User: A lone tryptophan sits among the arginines of this site on the YbaB/EbfC family DNA-binding protein from Phytomonospora endophytica.

The target is: MGQVAGRLARLRITVTSPDGSVRVTLTSRDISLRLRPGYAESHTDRSLGAQIATALSSALTGYSRAAELIRADLADGRPVPQVTDLRADHPRRRLFDAAQDVVVQVYSAEDFVSLEWRGDTDFTVELRPGTVRRLSEEELTGEVNSAVRAAATERRRRINEVHRTALREAVDG

The starting minibinder is: GEPDLSGVTALLLVVDGDSSSLEVEYADGTTQTLPLDSDDEDEFAEQKEKAEELAEKIIEAQTNPEVKSLLEYRTEEIFKGF

Predicted complex (target, then binder):
Amino acid sequence: MGQVAGRLARLRITVTSPDGSVRVTLTSRDISLRLRPGYAESHTDRSLGAQIATALSSALTGYSRAAELIRADLADGRPVPQVTDLRADHPRRRLFDAAQDVVVQVYSAEDFVSLEWRGDTDFTVELRPGTVRRLSEEELTGEVNSAVRAAATERRRRINEVHRTALREAVDG
Amino acid sequence: GEPDLSGVTALLLVVDGDSSSLEVEYADGTTQTLPLDSDDEDEFAEQKEKAEELAEKIIEAQTNPEVKSLLEYRTEEIFKGF
Repeated sequence: MGQVAGRLARLRITVTSPDGSVRVTLTSRDISLRLRPGYAESHTDRSLGAQIATALSSALTGYSRAAELIRADLADGRPVPQVTDLRADHPRRRLFDAAQDVVVQVYSAEDFVSLEWRGDTDFTVELRPGTVRRLSEEELTGEVNSAVRAAATERRRRINEVHRTALREAVDG
Repeated sequence: GEPDLSGVTALLLVVDGDSSSLEVEYADGTTQTLPLDSDDEDEFAEQKEKAEELAEKIIEAQTNPEVKSLLEYRTEEIFKGF
């Protein structure tokens, strides 16, 4: 069993949005979100959606960077090759590029939240007009988390298909 | 019969609700599924070790370097989150 795997399994990233309204916790197995009490007094649907998207993007970027640092530490300072250094027609590069083209669009369980996830870390979050005013904190948090988890599930499915296709083509070629 | 490790057509992380697993698809149409979802820390470590070991054996069985490289990359991606 590798030391990288053990450290990555324990990795937990918590990020707060720029104005403090949104906290995202990301582990290897889950993404969850909490809203700061009183958020409704300082936000429209649009402004809160923007805070949520920023917090999600920051959490995934931070998780990726932390994972990279763990791998670099265990490589004892050796440069870790980047897939983006490979030629565009290299099989790993083509696979990476295909994965970056994945776009996932989902809605929360009750359709109050629309979430788009593009590539690794790009999110757009839209709240249906009236959401901040109409939903309790618990209801809104549940809606956002349902959308985030649905997006993660669908993105994983899409990535699996990208990889299945690439592997099949390599075997056949 | 045991599956032919050199004949792998997919290596996937499959998540369904609270369940997650490593799934291997073979050229003969069979699949192999190893769990990666225990809430018990010691059991999860064993599950992960078994899944990593299978992935390594599959990689070692490949003679096609493009396939080998893709499986190595996929293994890295699957396990970077665990």

Is p.Glu49Lys in the binder something I'd regret ordering?

Reply: No, predicted binding improves. All structures and binding effects here come from computation rather than measurement. In the binder's first helix, Glu49 has no steady partner, whereas lysine rests against target Gly2. Binder Asp42 also gains a salt bridge to target Arg10, so the benefit may be partly indirect. This becomes the incumbent, the best design so far.

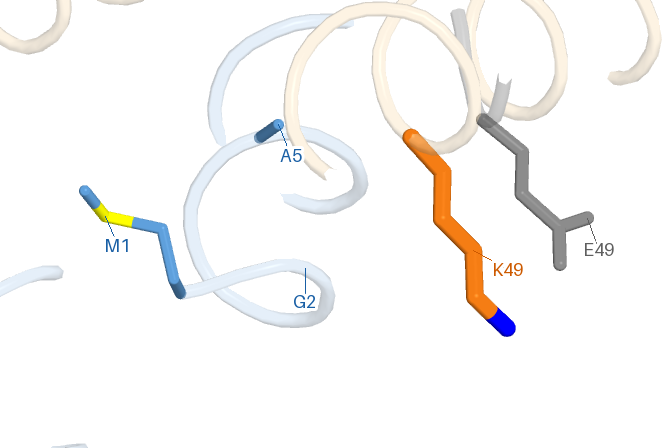
p.Glu49Lys near target Met1, Gly2 and Ala5, with the old side chain gray, the new one orange and target residues blue. The close-ups each come from a single predicted structure, whose polar contacts are dashed; the description keeps to bonds found in a majority of the models.

User: Evaluate the effect of p.Glu52Asp/p.Arg74Ser/p.Phe82Asp on affinity.

Reply: Predicted affinity falls sharply, and the binder has no reliable placement. In the incumbent, Glu52 hydrogen-bonds to the backbone of target Ala5, Arg74 engages target Asn160 and His163, and terminal Phe82 nestles against target Leu26, Ser28, Arg29 and Trp117. Any of these losses could matter, so the incumbent stays.

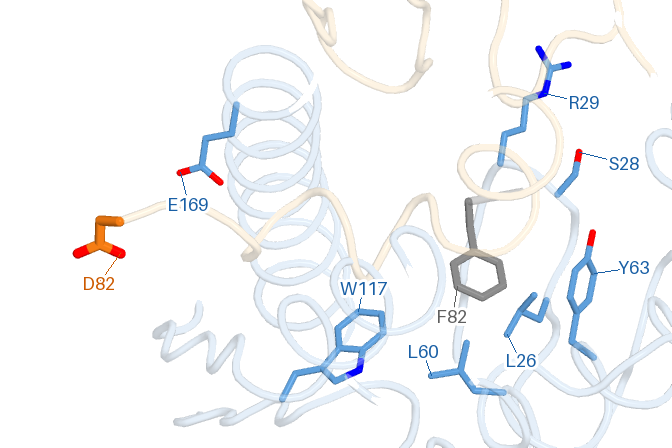
p.Phe82Asp overlaid on the earlier pose, near target Leu26, Ser28, Arg29 and Trp117.

User: Which way does binding move with p.Glu66Leu/p.Phe82Gly?

Reply: Downward, in the prediction. Leu66, in the second helix, keeps glutamate's packing against target Pro91 and Ala170 but loses its salt bridge to Arg94. Gly82 gives up the ring's contacts and only grazes target Arg71. Either edit could be responsible, and neither is kept.

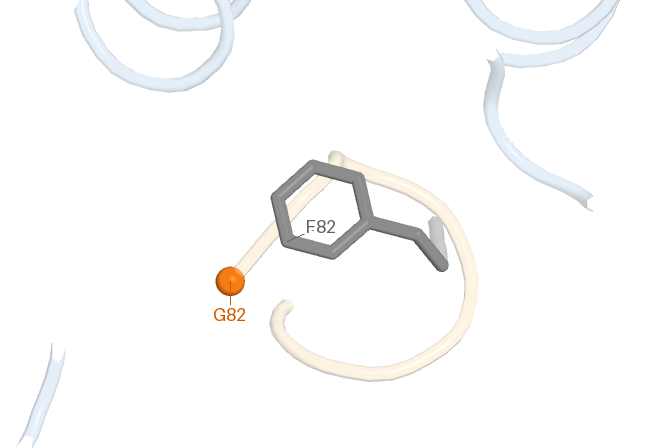
p.Phe82Gly, with the old binder overlaid on the new pose.

User: Would I regret p.Val8Ala/p.Glu77Gln?

Reply: Not really; modelled binding is about unchanged. Loop residue 8 only brushes target Leu167 in either form, and Gln77 loses a faint touch on target Ile159. Both seem peripheral, and the incumbent stands.

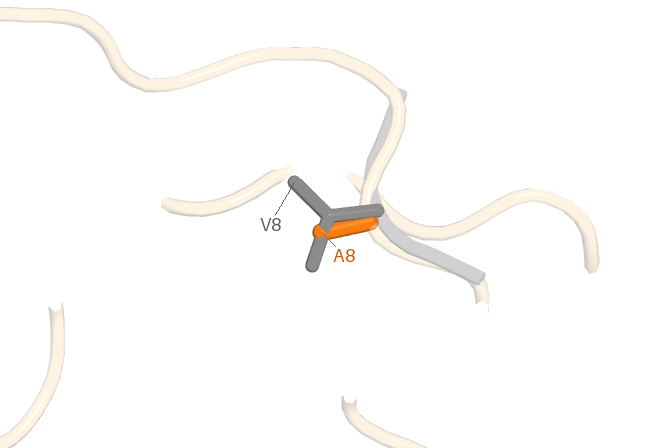
p.Val8Ala in a binder loop.

User: What does p.Phe82Ala alone do to affinity?

Reply: Predicted affinity decreases. Alanine holds none of the ring's contacts around target Leu26 and Trp117, suggesting that this largely nonpolar pocket needs a bulky occupant. Phe82 stays.

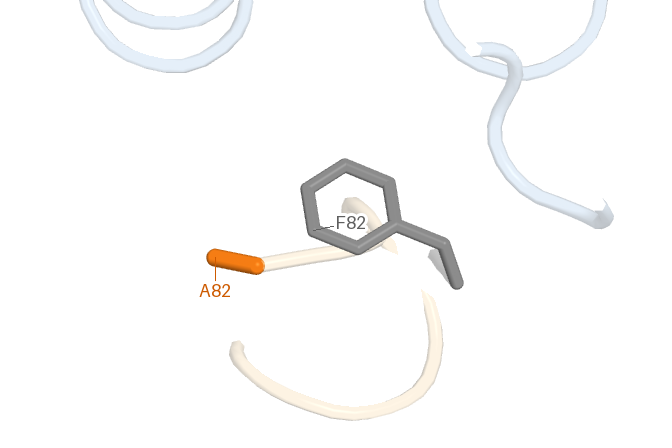
p.Phe82Ala, with the old binder overlaid on the new pose.

User: And the direction for p.Glu77Lys?

Reply: Downward: computed binding deteriorates, so the edit is dropped. Lysine loses the faint contact with target Ile159, but glutamine did too, without evident cost. Positive charge may suit this arginine-rich target poorly, though the local contacts don't establish that.

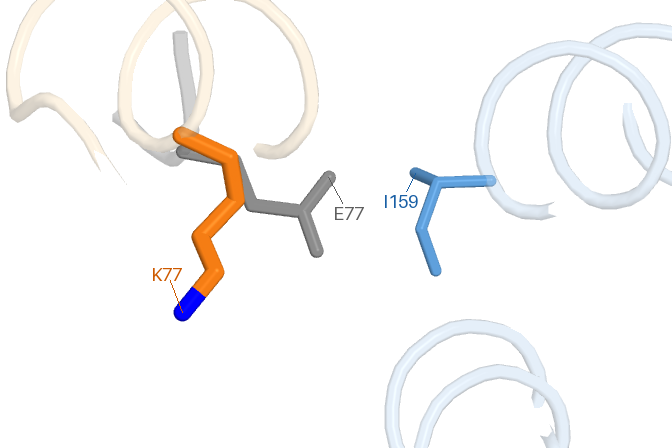
p.Glu77Lys near target Ile159.

User: Is p.Val15Ala/p.Arg74Gln an order I'd regret?

Reply: No, it improves predicted binding and becomes the incumbent. Ala15, on the first strand, retains little of valine's contact with target Arg156. Gln74 trades arginine's hydrogen bond to target Asn160 for one to the His163 backbone, and packs against Leu95 as well as His163. A neutral side chain may fit better there, but the edits share the credit.

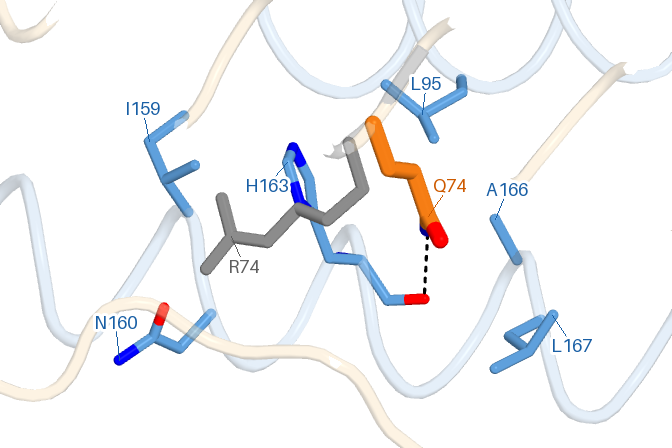
p.Arg74Gln among target Leu95, Asn160, His163 and Leu167.

User: Evaluate p.Phe44Arg/p.Ser69Ala.

Reply: Affinity is expected to decrease. Phe44, in the first helix, lies against target Ala9 and Arg29; arginine loses Ala9 and brings like charge beside Arg29. Ala69 touches target Pro91 but forfeits serine's hydrogen bonds to Arg92. Both changes plausibly cost something, and neither is kept.

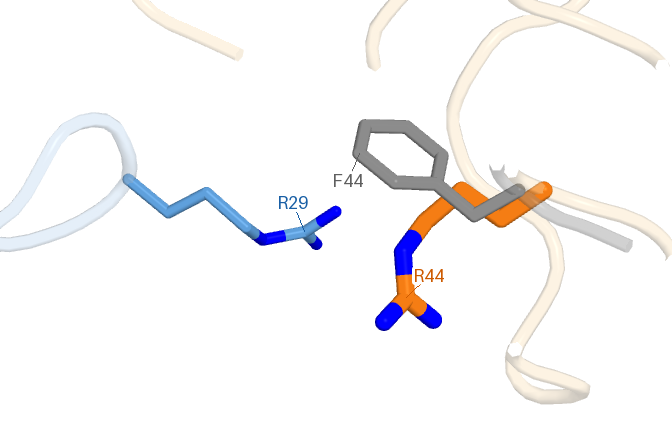
p.Phe44Arg beside target Arg29, with the old binder overlaid on the new pose.

User: Does p.Glu52Gln/p.Asn64His/p.Glu72Lys shift binding either way?

Reply: No clear shift is predicted. Gln52 lets go of target Met1 and Ala5, residue 64 still only skims target Ala170, and Lys72 loses the salt bridge to target Arg92. New bonds elsewhere, including binder Asp39 to target Arg29, may compensate. The incumbent remains.

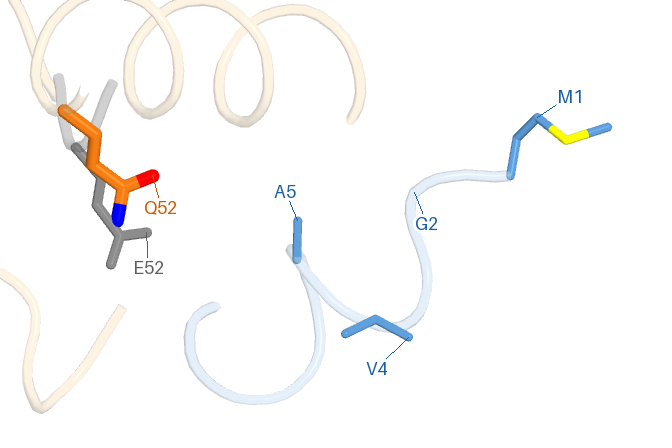
p.Glu52Gln near target Met1, Gly2, Val4 and Ala5.

User: Would I be sorry to order p.Leu13Gln/p.Lys48Arg?

Reply: Not really; predicted binding holds level, leaving the incumbent in place. Gln13 loses leucine's packing against target Arg156 but keeps the backbone hydrogen bond to Asn160, which needs no particular side chain. Arg48 stays against target Ala9 and swaps packing on Ala5 for a hydrogen bond to its backbone.

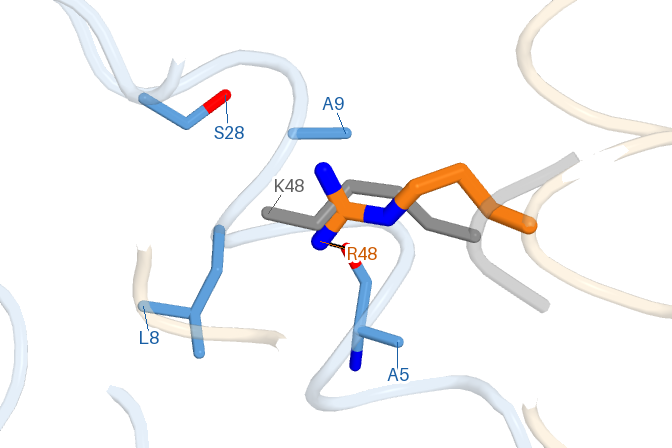
p.Lys48Arg near target Ala5, Leu8, Ala9 and Ser28.

User: How does p.Glu66Asp/p.Phe82Lys affect affinity?

Reply: Modelled affinity decreases, and both edits are discarded. Asp66 touches target Pro91 just as glutamate does. Lys82 abandons the pocket, which in this incumbent includes target Ile31 and Leu60. That is the likelier cause, given the alanine result: lysine is long, but its charge is costly to bury.

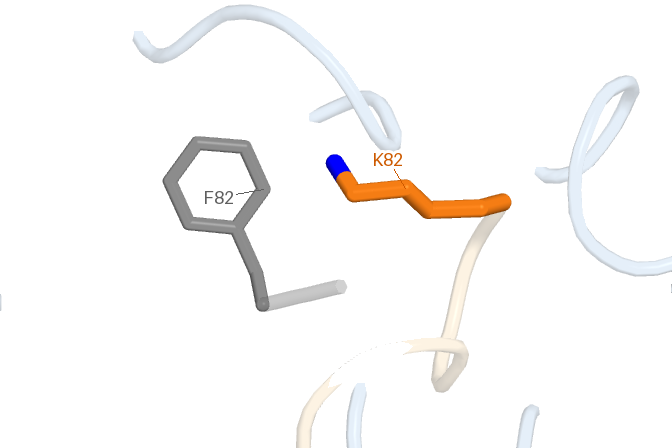
p.Phe82Lys, with the old binder overlaid on the new pose.

User: Indicate the direction for p.Leu13Val/p.Lys49Glu/p.Gln74Ile.

Reply: Upward: predicted binding improves, making this the incumbent. Val13 leaves target Arg156 but preserves the backbone bond to Asn160. Residue 49 reverts to glutamate, now touching target Gly6 instead of Gly2. Ile74 loses glutamine's hydrogen bond yet still packs against target Leu95 and His163, which may suit a nonpolar side chain. Binder Glu76 also gains a salt bridge to target Arg92. No edit can be credited alone.

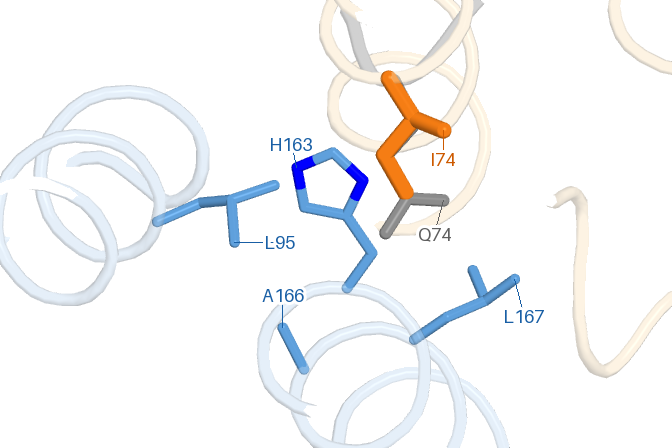
p.Gln74Ile among target Leu95, His163, Ala166 and Leu167.

User: Would I regret p.Leu11Ile/p.Asp42Asn/p.Glu76Asp?

Reply: Probably; predicted binding gets much worse and the binder shifts position. Ile11 loses a slight touch on target Leu167, and neutral Asn42 loses the salt bridge to target Arg10. Asp76 forms a salt bridge with target Arg71 instead of Arg92. The first strand also releases target Asn160. The cause isn't isolated, and the incumbent stays.

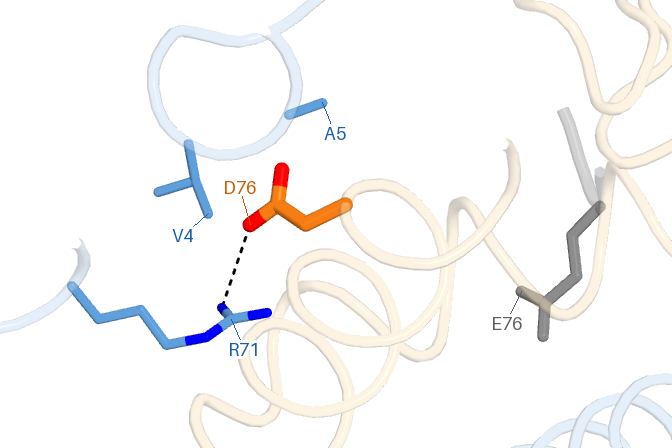
p.Glu76Asp near target Val4, Ala5 and Arg71, with the old binder overlaid on the new pose.

User: Evaluate the effect of p.Ala10Leu/p.Gly81Ala.

Reply: Computed affinity decreases, so neither is kept. Leu10 presses on target Arg164, which alanine only grazes, and that arginine's salt bridge with binder Glu25 disappears. Ala81 contacts target Ser28 and Tyr63 but loses glycine's backbone bond to Arg156. Extra bulk at either position may displace better interactions.

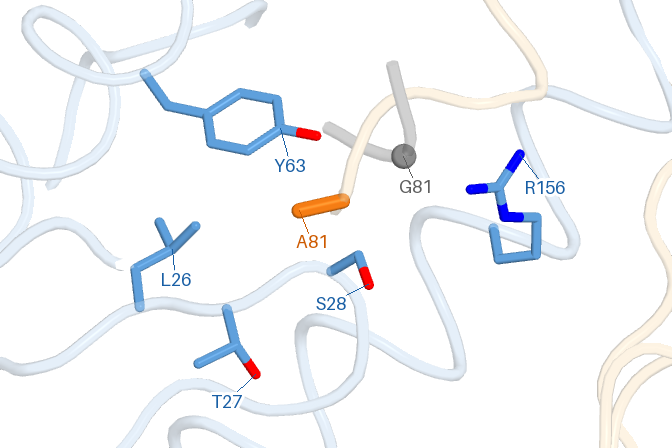
p.Gly81Ala near target Leu26, Ser28, Tyr63 and Arg156.

User: Which direction does p.Leu12Thr take binding?

Reply: Steeply downward, by prediction. Leu12, on the first strand, packs against target Asn160; threonine has no steady contact. The binder shifts, losing the bonds from its Val13 to target Asn160 and its Glu25 to target Arg164. A short, polar side chain branched near the backbone may fail to seat this strand. Leu12 stays.

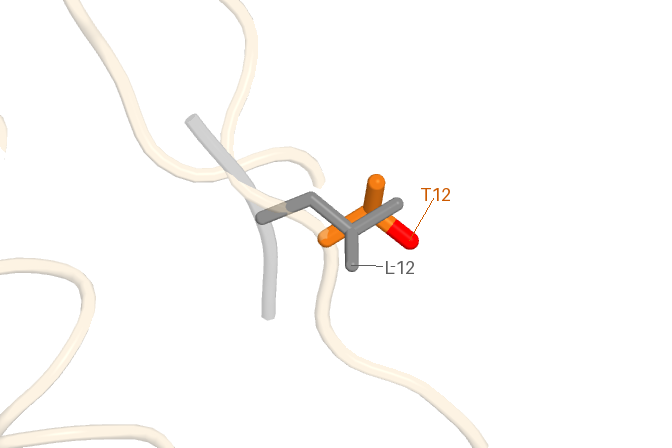
p.Leu12Thr, with the old binder overlaid on the new pose.

User: Is p.Leu12Met/p.Glu76Asp something I'd regret?

Reply: Not really; expected binding is about the same, and the incumbent holds. Met12 keeps the contact with target Asn160 and reaches Arg164, consistent with a need for nonpolar length. Asp76 again exchanges target Arg92 for Arg71 as its salt-bridge partner. Its tolerance here suggests that the earlier large drop with Asp76 owed more to Ile11 or Asn42.

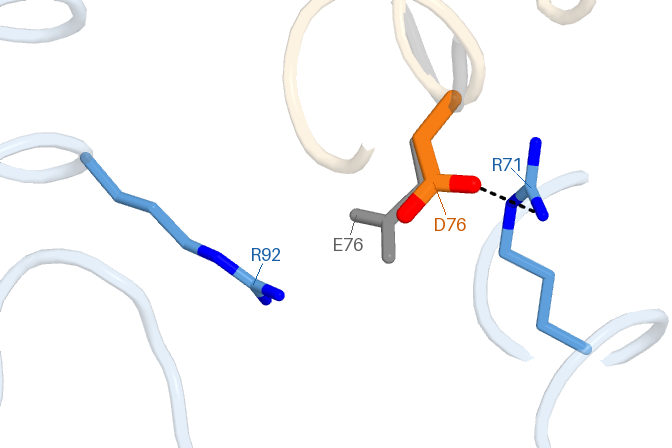
p.Glu76Asp near target Arg71 and Arg92.

User: What is the effect of p.Ala45Val on affinity?

Reply: None is discernible in the prediction. Valine, in the first helix, keeps alanine's contact with target Gly6 and adds Arg10, while binder Glu41 gains a salt bridge to that arginine. The added contacts bring no clear benefit, so Ala45 stays.

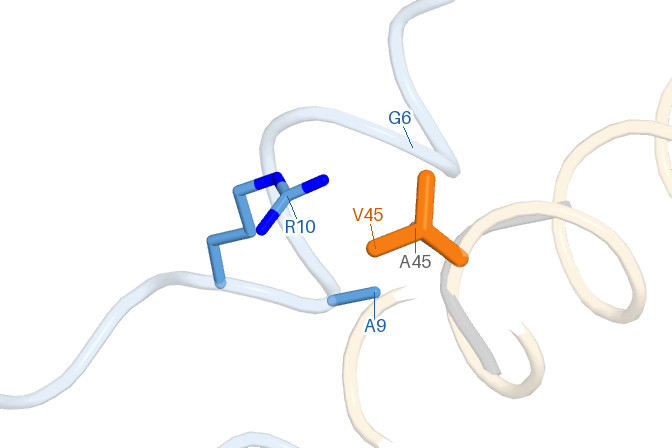
p.Ala45Val near target Gly6, Ala9 and Arg10.

User: Which design comes out best, and what does this target want?

Reply: The best carries p.Leu13Val/p.Val15Ala/p.Arg74Ile relative to the start. It is predicted to bind far better, with a confidently modelled interface.

Its sequence is: GEPDLSGVTALLVVADGDSSSLEVEYADGTTQTLPLDSDDEDEFAEQKEKAEELAEKIIEAQTNPEVKSLLEYITEEIFKGF

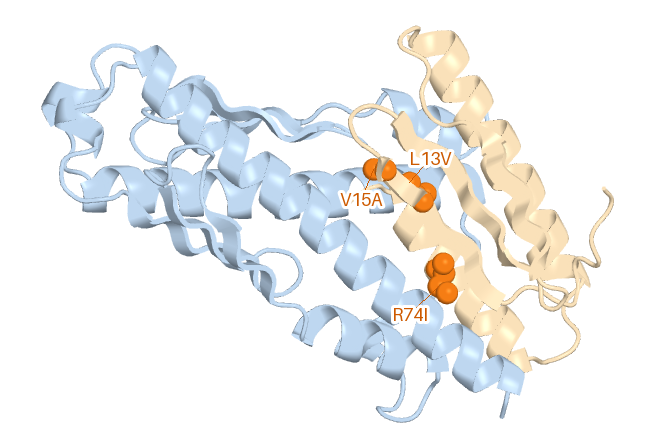
The whole final complex, with the target pale blue, the binder pale orange and side chains that differ from the start as orange spheres.

The predictions favor a large nonpolar side chain at binder position 82, phenylalanine being the best tried, in the pocket around target Leu26, Ile31, Leu60 and Trp117. They also favor leucine or methionine at binder position 12 against target Asn160, beside the backbone bond from position 13. Single edits give the firmest support for positions 82 and 12.

On the binder's second helix, Leu70, Leu71, Tyr73 and Ile74 cover the surface around target Leu95, His163 and Leu167, and both improvements involving position 74 use a neutral residue. Binder Phe44 covers target Ala9 and Arg29. Acidic binder residues meet the target's arginines: Glu25 with Arg164 and Arg168, Asp42 with Arg10, and Glu72 and Glu76 with Arg92, although not every salt bridge appears essential.

The predictions disfavor small or charged residues at binder position 82, threonine at 12 and lysine at 77. On weaker evidence from combined edits, they also argue against arginine at 44 and added bulk at 10 or 81.